# Shaping a nanobody against a glucose-specific EIIA component

The target is the PTS system glucose-specific EIIA component from an unclassified Rheinheimera.

Target sequence: MPAPFGNLHLVHSLPAQHGISVASPLSGLILPLHQANEALVAAGLCGEGVLIQLQGNRLLAPFDGSCQRLDQAGQHIILRQHNGLRLDIHFPPQCLEHHGKGFDWQIPEQTTMNKGQCLLQFDLALFSNWLDAPYCMITLPQYNKFNRIWSRPCYHQALVDPLFLIEPKTAEPG

Starting nanobody, numbered sequentially along its chain: QVQLQESGGGLVQAGGSLRLSCAASGNEEYTEPLGWYRQAPGKEREFVAAINRDGGTAYADSVKGRFTISRDNAKNTVYLQMNSLKPEDTAVYYCASGLLLYWGQGTQVTVSS

The predicted pose of the binder on its target:
């Protein structure tokens, strides 16, 4: 029953501008984070974010910055924009049970990246043998630094659709 | 790399109390949320409690009202106060961080009847 008092809002129409726009790094259907099967995620303890029910086979750099894998399989990936914004991406934990099968990394474990660069090709058909409707979790660990975050619960095409619109707490740029 | 170190386990009689600690070190940006899982012999590992940096908490139904999780953000340490312990609480207790990416080595809690 607890309603999250977080600062991320799923809306059908993004509000008029003023904010930081973050392009989607993946294609798929955006769903509320609380629909996750993981108890900690469903309880709202993992910060603000969304699920993306995967469509397509590529993870693309949503901005210029850096990419770091936290594990050898790449189940947990950190993307950092040059301005300091951090985006965390988690592939399903079942992918770790299969020792990284279906992950074809196009980059080293830690590297700089340019917007639009393909970081990972993944085998969605293989994942679908293990999981019904595989999804990634995409979160903003720095959510407390922002006043509001908006996203839309609809299909997103990687790089084309803004995943998040972020209103900072102060109106001062960088 | 994140490292998790548990302490505070031991043997206690039913009805007693124990306090577990889990200190997280390394890349502290990757330690959220911090939590406890337990595994009794022959059973699957199960969720016990978790806390995030904002103080949000979650508990398994089997421990609500008896266990309390807290944290000291300055020390990057979480604590599990376990009261009114029952023999069925006997297990190895593991500290975990992130979405189950980092695990401690575990600490044994044994509750005798």

Every structure and binding outcome described here is computed rather than measured.

## The CDR1 loop

Problem: The binder's Tyr30 hydrogen-bonds to target Gln68 and rests on Leu70 and Ile78. Its Pro33 lies against target Leu40, Leu45 and Cys46, while its Leu100, in CDR3, has no steady partner. What do Y30D, P33L and L100H do together?

Solution: The variant ranks worse, so the starting sequence remains the working design. No reliable binding pose emerges, and the effects of the three changes cannot be separated.

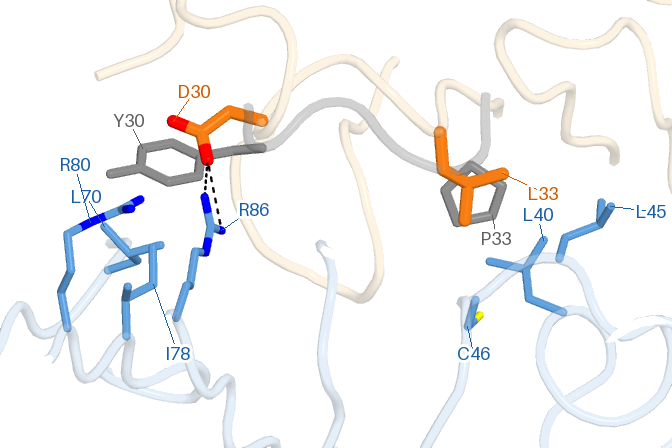
Y30D and P33L near target Leu40, Leu45, Leu70 and Ile78, with old side chains gray, new ones orange and target residues blue. The close-ups each come from a single predicted structure, whose polar contacts are dashed; the text goes by what most predictions agree on, which may be fewer bonds.

## CDR2 and the surface around target Leu45

Problem: Binder Ala50 only grazes target Leu40 and Leu45. How does A50T fare?

Solution: It ranks lower and is dropped. The variant cannot be placed on the target with confidence, but a branched, partly polar threonine may fit poorly beside two leucines.

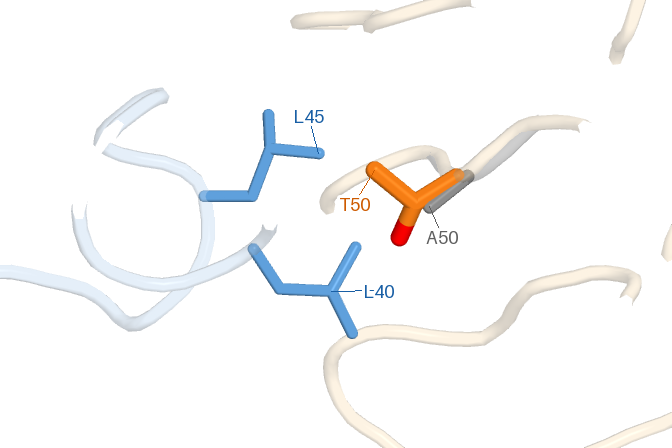
A50T, laid onto the earlier design's pose, beside target Leu40 and Leu45.

Problem: Binder Gly56 makes only slight contact with target Leu45. What follows from G56R?

Solution: The variant is predicted to bind far more tightly and becomes the working design. Arg56 forms a salt bridge with target Glu48, hydrogen-bonds to Tyr143 and the Gly44 backbone, and lies along Leu45 and Tyr143. Binder Asn52 and Asp54 also gain contacts with that tyrosine. Arginine probably suits this spot because its long stem covers nonpolar surface while its charged tip reaches polar partners.

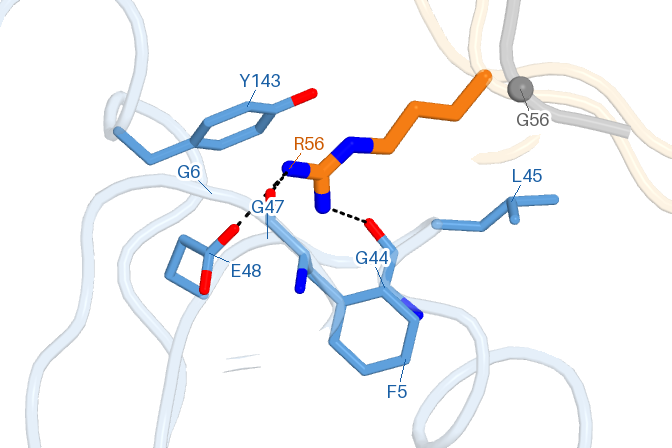
G56R among target Gly44, Leu45, Glu48 and Tyr143.

Problem: Binder Asn52 rests on target Leu45 and hydrogen-bonds to its backbone and to Tyr143. What is the effect of N52S?

Solution: Predicted binding weakens, and Asn52 stays. Serine still touches target Leu45 but makes neither hydrogen bond, probably because its short hydroxyl side chain cannot span the partners that the amide links.

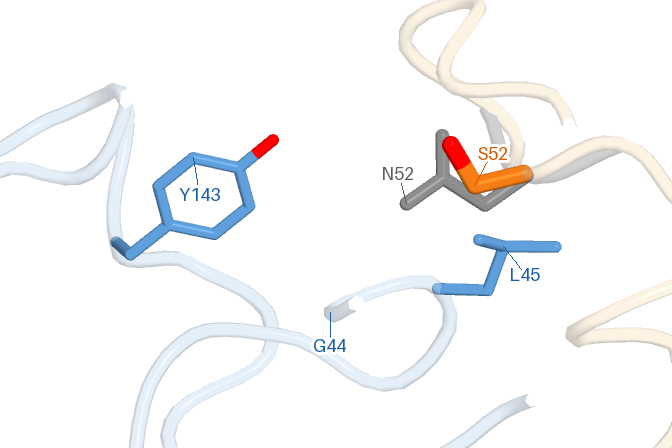
N52S beside target Gly44, Leu45 and Tyr143.

Problem: In the working design, binder Ala50 now sits against target Leu40. How does A50L compare?

Solution: It ranks far worse and is discarded. Without a dependable pose the cause is uncertain, though the losses with both threonine and leucine suggest little room beyond alanine's methyl group.

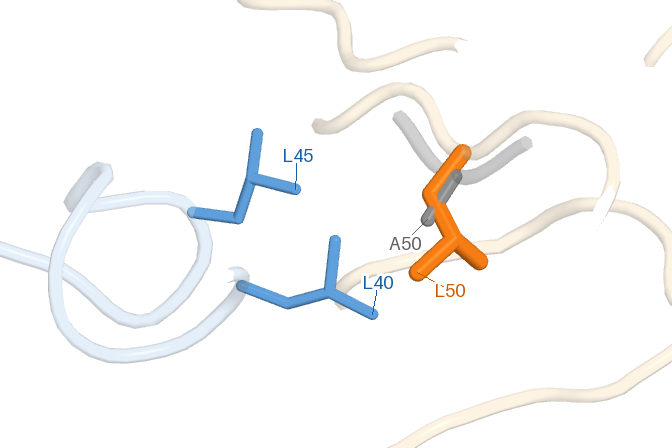
A50L next to target Leu40 and Leu45.

## CDR3 near target Leu70

Problem: Binder Leu101 touches target Leu70 and Asp71. What does L101F do?

Solution: The ranking is about the same, and Leu101 is retained. Phenylalanine keeps the contact with target Asp71 and loses Leu70, so neither that lost contact nor the aromatic ring seems to matter much.

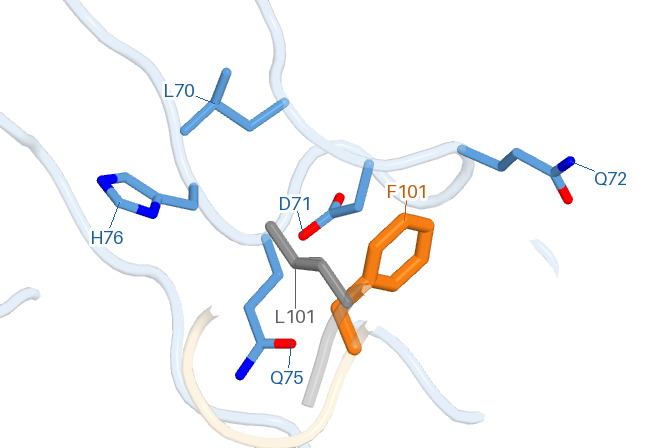
L101F near target Leu70, Asp71 and His76.

## CDR2 around target Tyr143

Problem: Binder Asp54 lies against target Tyr143 and Asn144 and hydrogen-bonds to both. Where does D54E rank?

Solution: It comes out roughly level, so Asp54 remains. Glu54 touches both target residues but hydrogen-bonds only to Asn144. Binder Arg56 loses its bond to target Tyr143 while settling against Gly44, and binder Glu29 gains contact with target Leu70 and Ile78. These gains and losses may cancel.

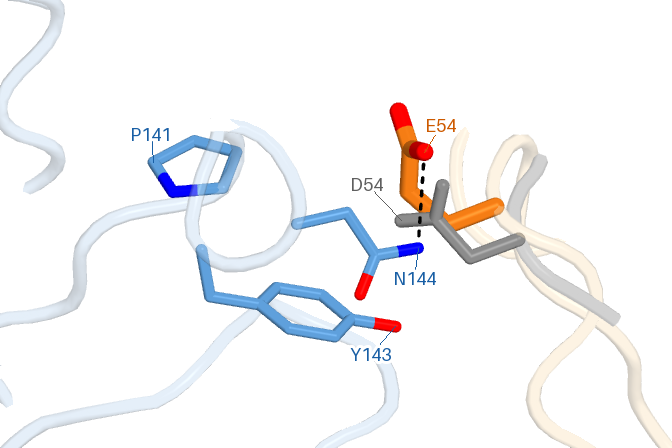
D54E beside target Pro141, Tyr143 and Asn144.

Problem: Binder Arg56 engages target Gly44, Leu45, Glu48 and Tyr143. What happens with R56K?

Solution: This variant ranks lower, and arginine is kept. Lysine holds only the contact with target Leu45, and binder Asn52 and Asp54 each lose an interaction with target Tyr143. Positive charge alone appears insufficient. Arginine's flat guanidinium group can donate hydrogen bonds across a wider span than lysine's amine.

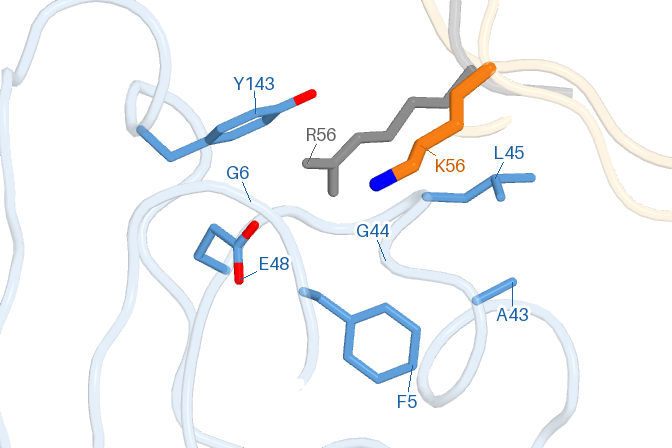
R56K among target Gly44, Leu45, Glu48 and Tyr143.

## The target's Leu40 helix and nearby histidines

Problem: Binder Leu99, in CDR3, rests on target Val41 and Cys46. How does L99V fare?

Solution: It ranks higher and is carried forward. Val99 meets target Glu38, Val41 and His90, and binder Leu100 now reaches target Pro93. The binder's framework Phe47 shifts from target Leu40 to Ala39, while binder Ala50 also leaves Leu40. The shorter side chain may let the loop settle differently, though no single contact clearly explains the gain.

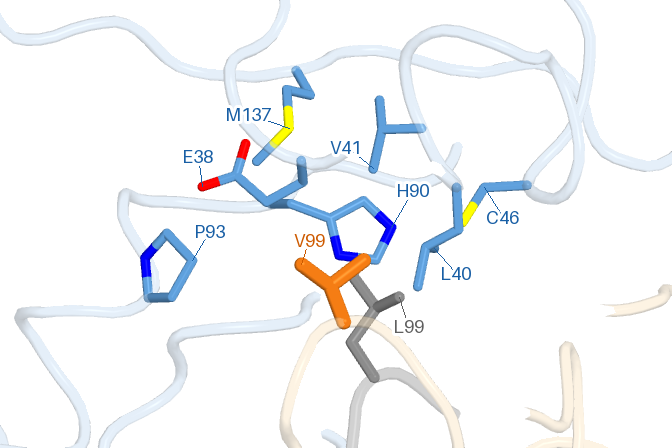
L99V near target Glu38, Val41, Cys46 and His90.

Problem: Binder Glu32 in CDR1 brushes target Leu45, binder Ala58 in CDR2 rests on that same leucine, and binder Gly98 in CDR3 grazes target Leu40. What comes of combining E32D, A58L and G98D?

Solution: Tighter binding is predicted, and all three changes enter the working design. Leu58 spreads over target Ala39, Leu40, Ala43 and Leu45. Asp98 hydrogen-bonds to target His76 and His90, whereas Asp32 has no lasting partner. Binder Phe47 and Ala50 return to target Leu40, while binder Pro33 leaves it and Val99 loses target Val41. Covering the nonpolar patch and pairing a carboxylate with the histidines are both plausible benefits, but neither is tested alone.

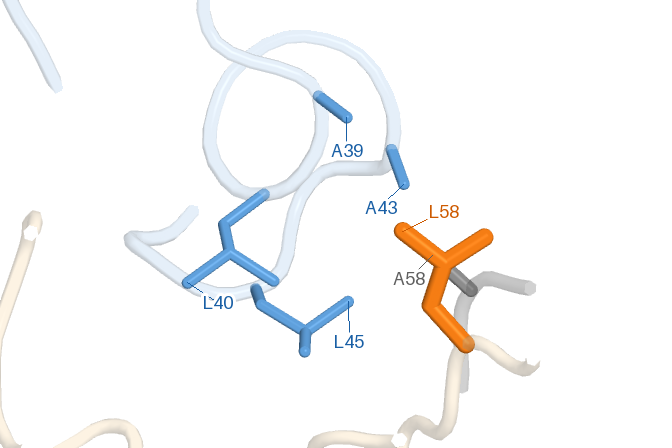
A58L beside target Ala39, Leu40, Ala43 and Leu45.

## CDR1 and its neighboring loops

Problem: Binder Pro33 sits against target Leu45 and Cys46. What does P33K do?

Solution: The variant ranks far lower, so Pro33 stays. No trustworthy pose is available to explain why. Lysine may bring a charge onto nonpolar surface, or the loop may depend on proline's compact, rigid ring.

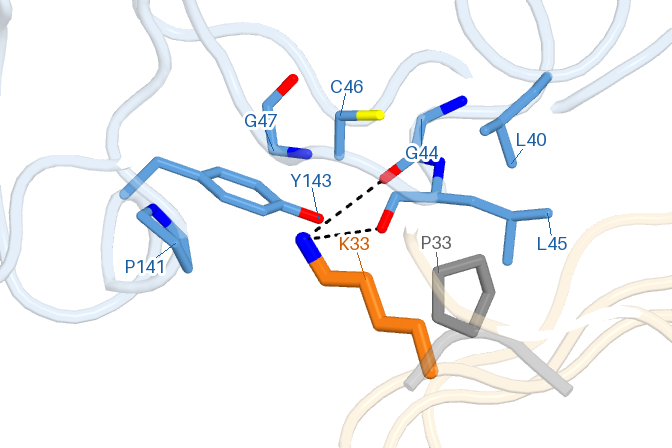
P33K near target Leu40, Leu45, Cys46 and Tyr143.

Problem: Binder Tyr30 covers target Gln68, Leu70, His76 and Ile78. Binder Arg56 engages target Phe5, Gly44, Leu45, Glu48 and Tyr143, and binder Asp98 bonds to target His76 and His90. How do Y30K, R56G and D98K fare together?

Solution: The variant is predicted to bind far more weakly and is set aside. Lys30 keeps only target Leu70, Gly56 scarcely reaches target Leu45, and Lys98 touches target Cys46 and His90 without the histidine hydrogen bonds. Binder Asn52 and Asp54 also lose their bonds to target Tyr143. Undoing G56R probably contributes, given its earlier effect, but each change's share is unknown.

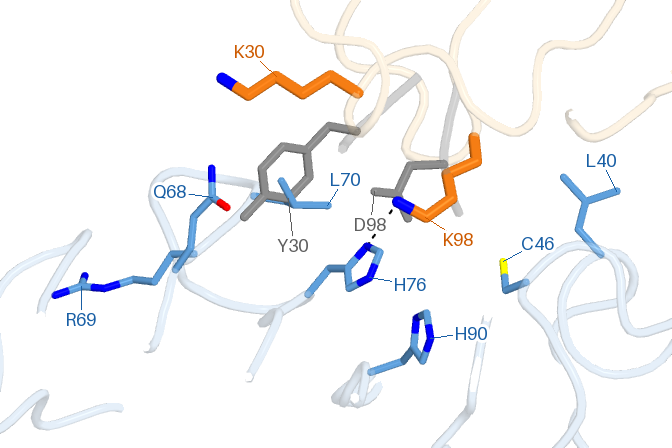
D98K and Y30K among target Cys46, Leu70, His76 and His90.

## CDR2 along target Ala39 to Glu48

Problem: Binder Leu58 covers target Ala39, Leu40, Ala43 and Leu45. Where does L58I rank?

Solution: It ranks about level with the working design, which keeps leucine. Isoleucine loses target Leu40 but holds the rest of the patch, and binder Pro33 picks up that leucine as Phe47 releases it. An aliphatic side chain of the same size seems to serve similarly.

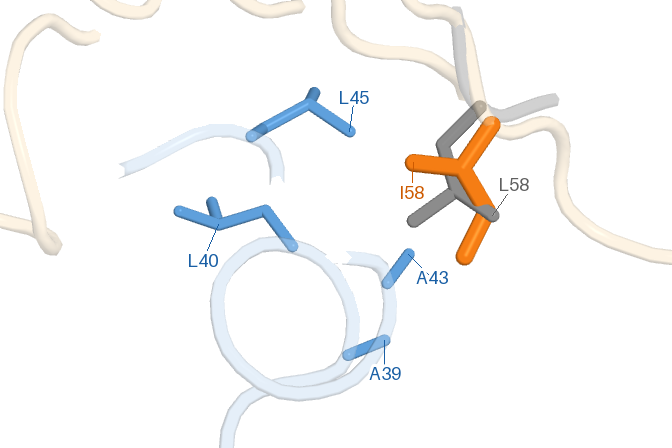
L58I beside target Ala39, Leu40, Ala43 and Leu45.

Problem: Binder Arg56 pairs with target Glu48, bonds to the Gly44 backbone and lies against Phe5, Leu45 and Tyr143. What is the effect of R56P?

Solution: The design ranks worse, and the change is rejected. Proline only skims target Leu45 and Tyr143, and binder Asn52 loses its bond to that tyrosine. Like glycine and lysine, proline misses target Glu48 and Gly44, which probably explains the drop.

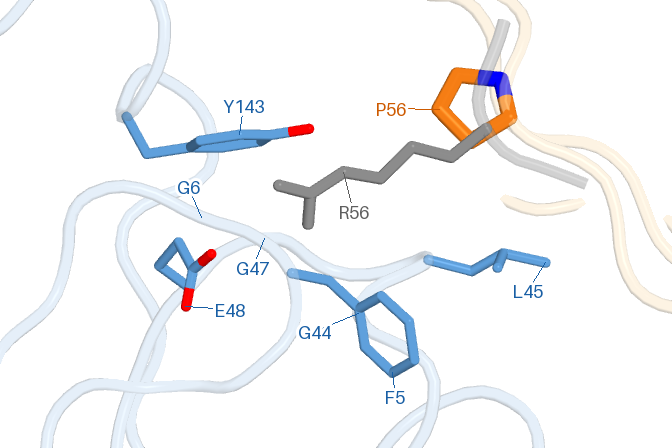
R56P among target Phe5, Gly44, Leu45, Glu48 and Tyr143.

## The nonpolar patches facing CDR1 and CDR2

Problem: The ring of binder Tyr30 lies across target Gln68, Leu70, His76 and Ile78. What happens with Y30G?

Solution: Predicted binding is essentially unchanged, and Tyr30 is retained. Glycine hardly reaches target Leu70, but binder Glu29 gains contact with it and binder Val99 regains target Val41, while a few other contacts lapse. Such shifts may compensate, or the ring may contribute less than its broad contact suggests.

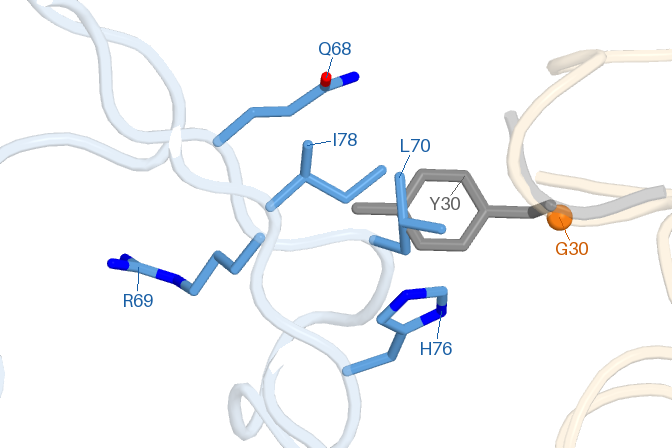
Y30G near target Gln68, Leu70, His76 and Ile78.

Problem: Binder Leu58 rests on target Ala39, Leu40, Ala43 and Leu45. How does L58F compare?

Solution: It ranks lower, leaving Leu58 in place. Phenylalanine touches only target Ala43 and Leu45. Its rigid ring probably follows the helix surface less well than leucine or isoleucine, both of which also reach target Ala39.

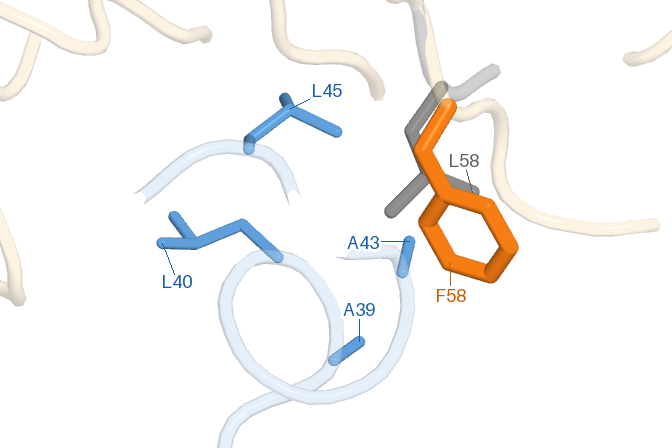
L58F beside target Ala39, Leu40, Ala43 and Leu45.

## The whole interface

The best design carries E32D, G56R, A58L, G98D and L99V. It ranks far better than the starting nanobody, and its interface is predicted with confidence.

Final sequence: QVQLQESGGGLVQAGGSLRLSCAASGNEEYTDPLGWYRQAPGKEREFVAAINRDGRTLYADSVKGRFTISRDNAKNTVYLQMNSLKPEDTAVYYCASDVLLYWGQGTQVTVSS

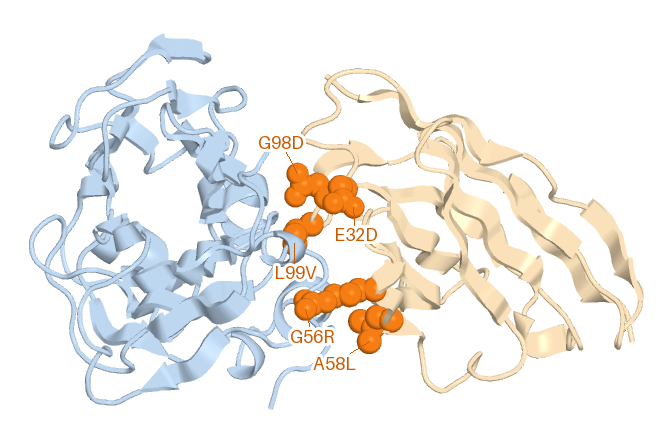
The final complex, with the target pale blue, the binder pale orange and side chains that differ from the start as orange spheres.

The predictions favor a binder that covers the nonpolar surface around target Leu40 and Leu45 and makes polar bonds along its edge. The clearest preference is for arginine at binder position 56, reaching target Glu48 and the Gly44 backbone. Nearby, binder Asn52 links the target's Leu45 backbone to Tyr143, and either acidic residue serves at position 54. Leucine or isoleucine suits binder position 58, and valine is preferred to leucine at 99. Binder Asp98 pairs with target His76 and His90, although its benefit, like that of replacing Ala58, is seen only in combination.

Binder Glu29 forms a salt bridge with target Arg80, and framework Phe47 rests on target Leu40, but neither binder residue is varied. The binder tolerates glycine at 30 and phenylalanine at 101. The predictions disfavor enlarging its Ala50, putting lysine at 33, shortening Asn52 to serine, placing phenylalanine at 58 and replacing Arg56, even with lysine.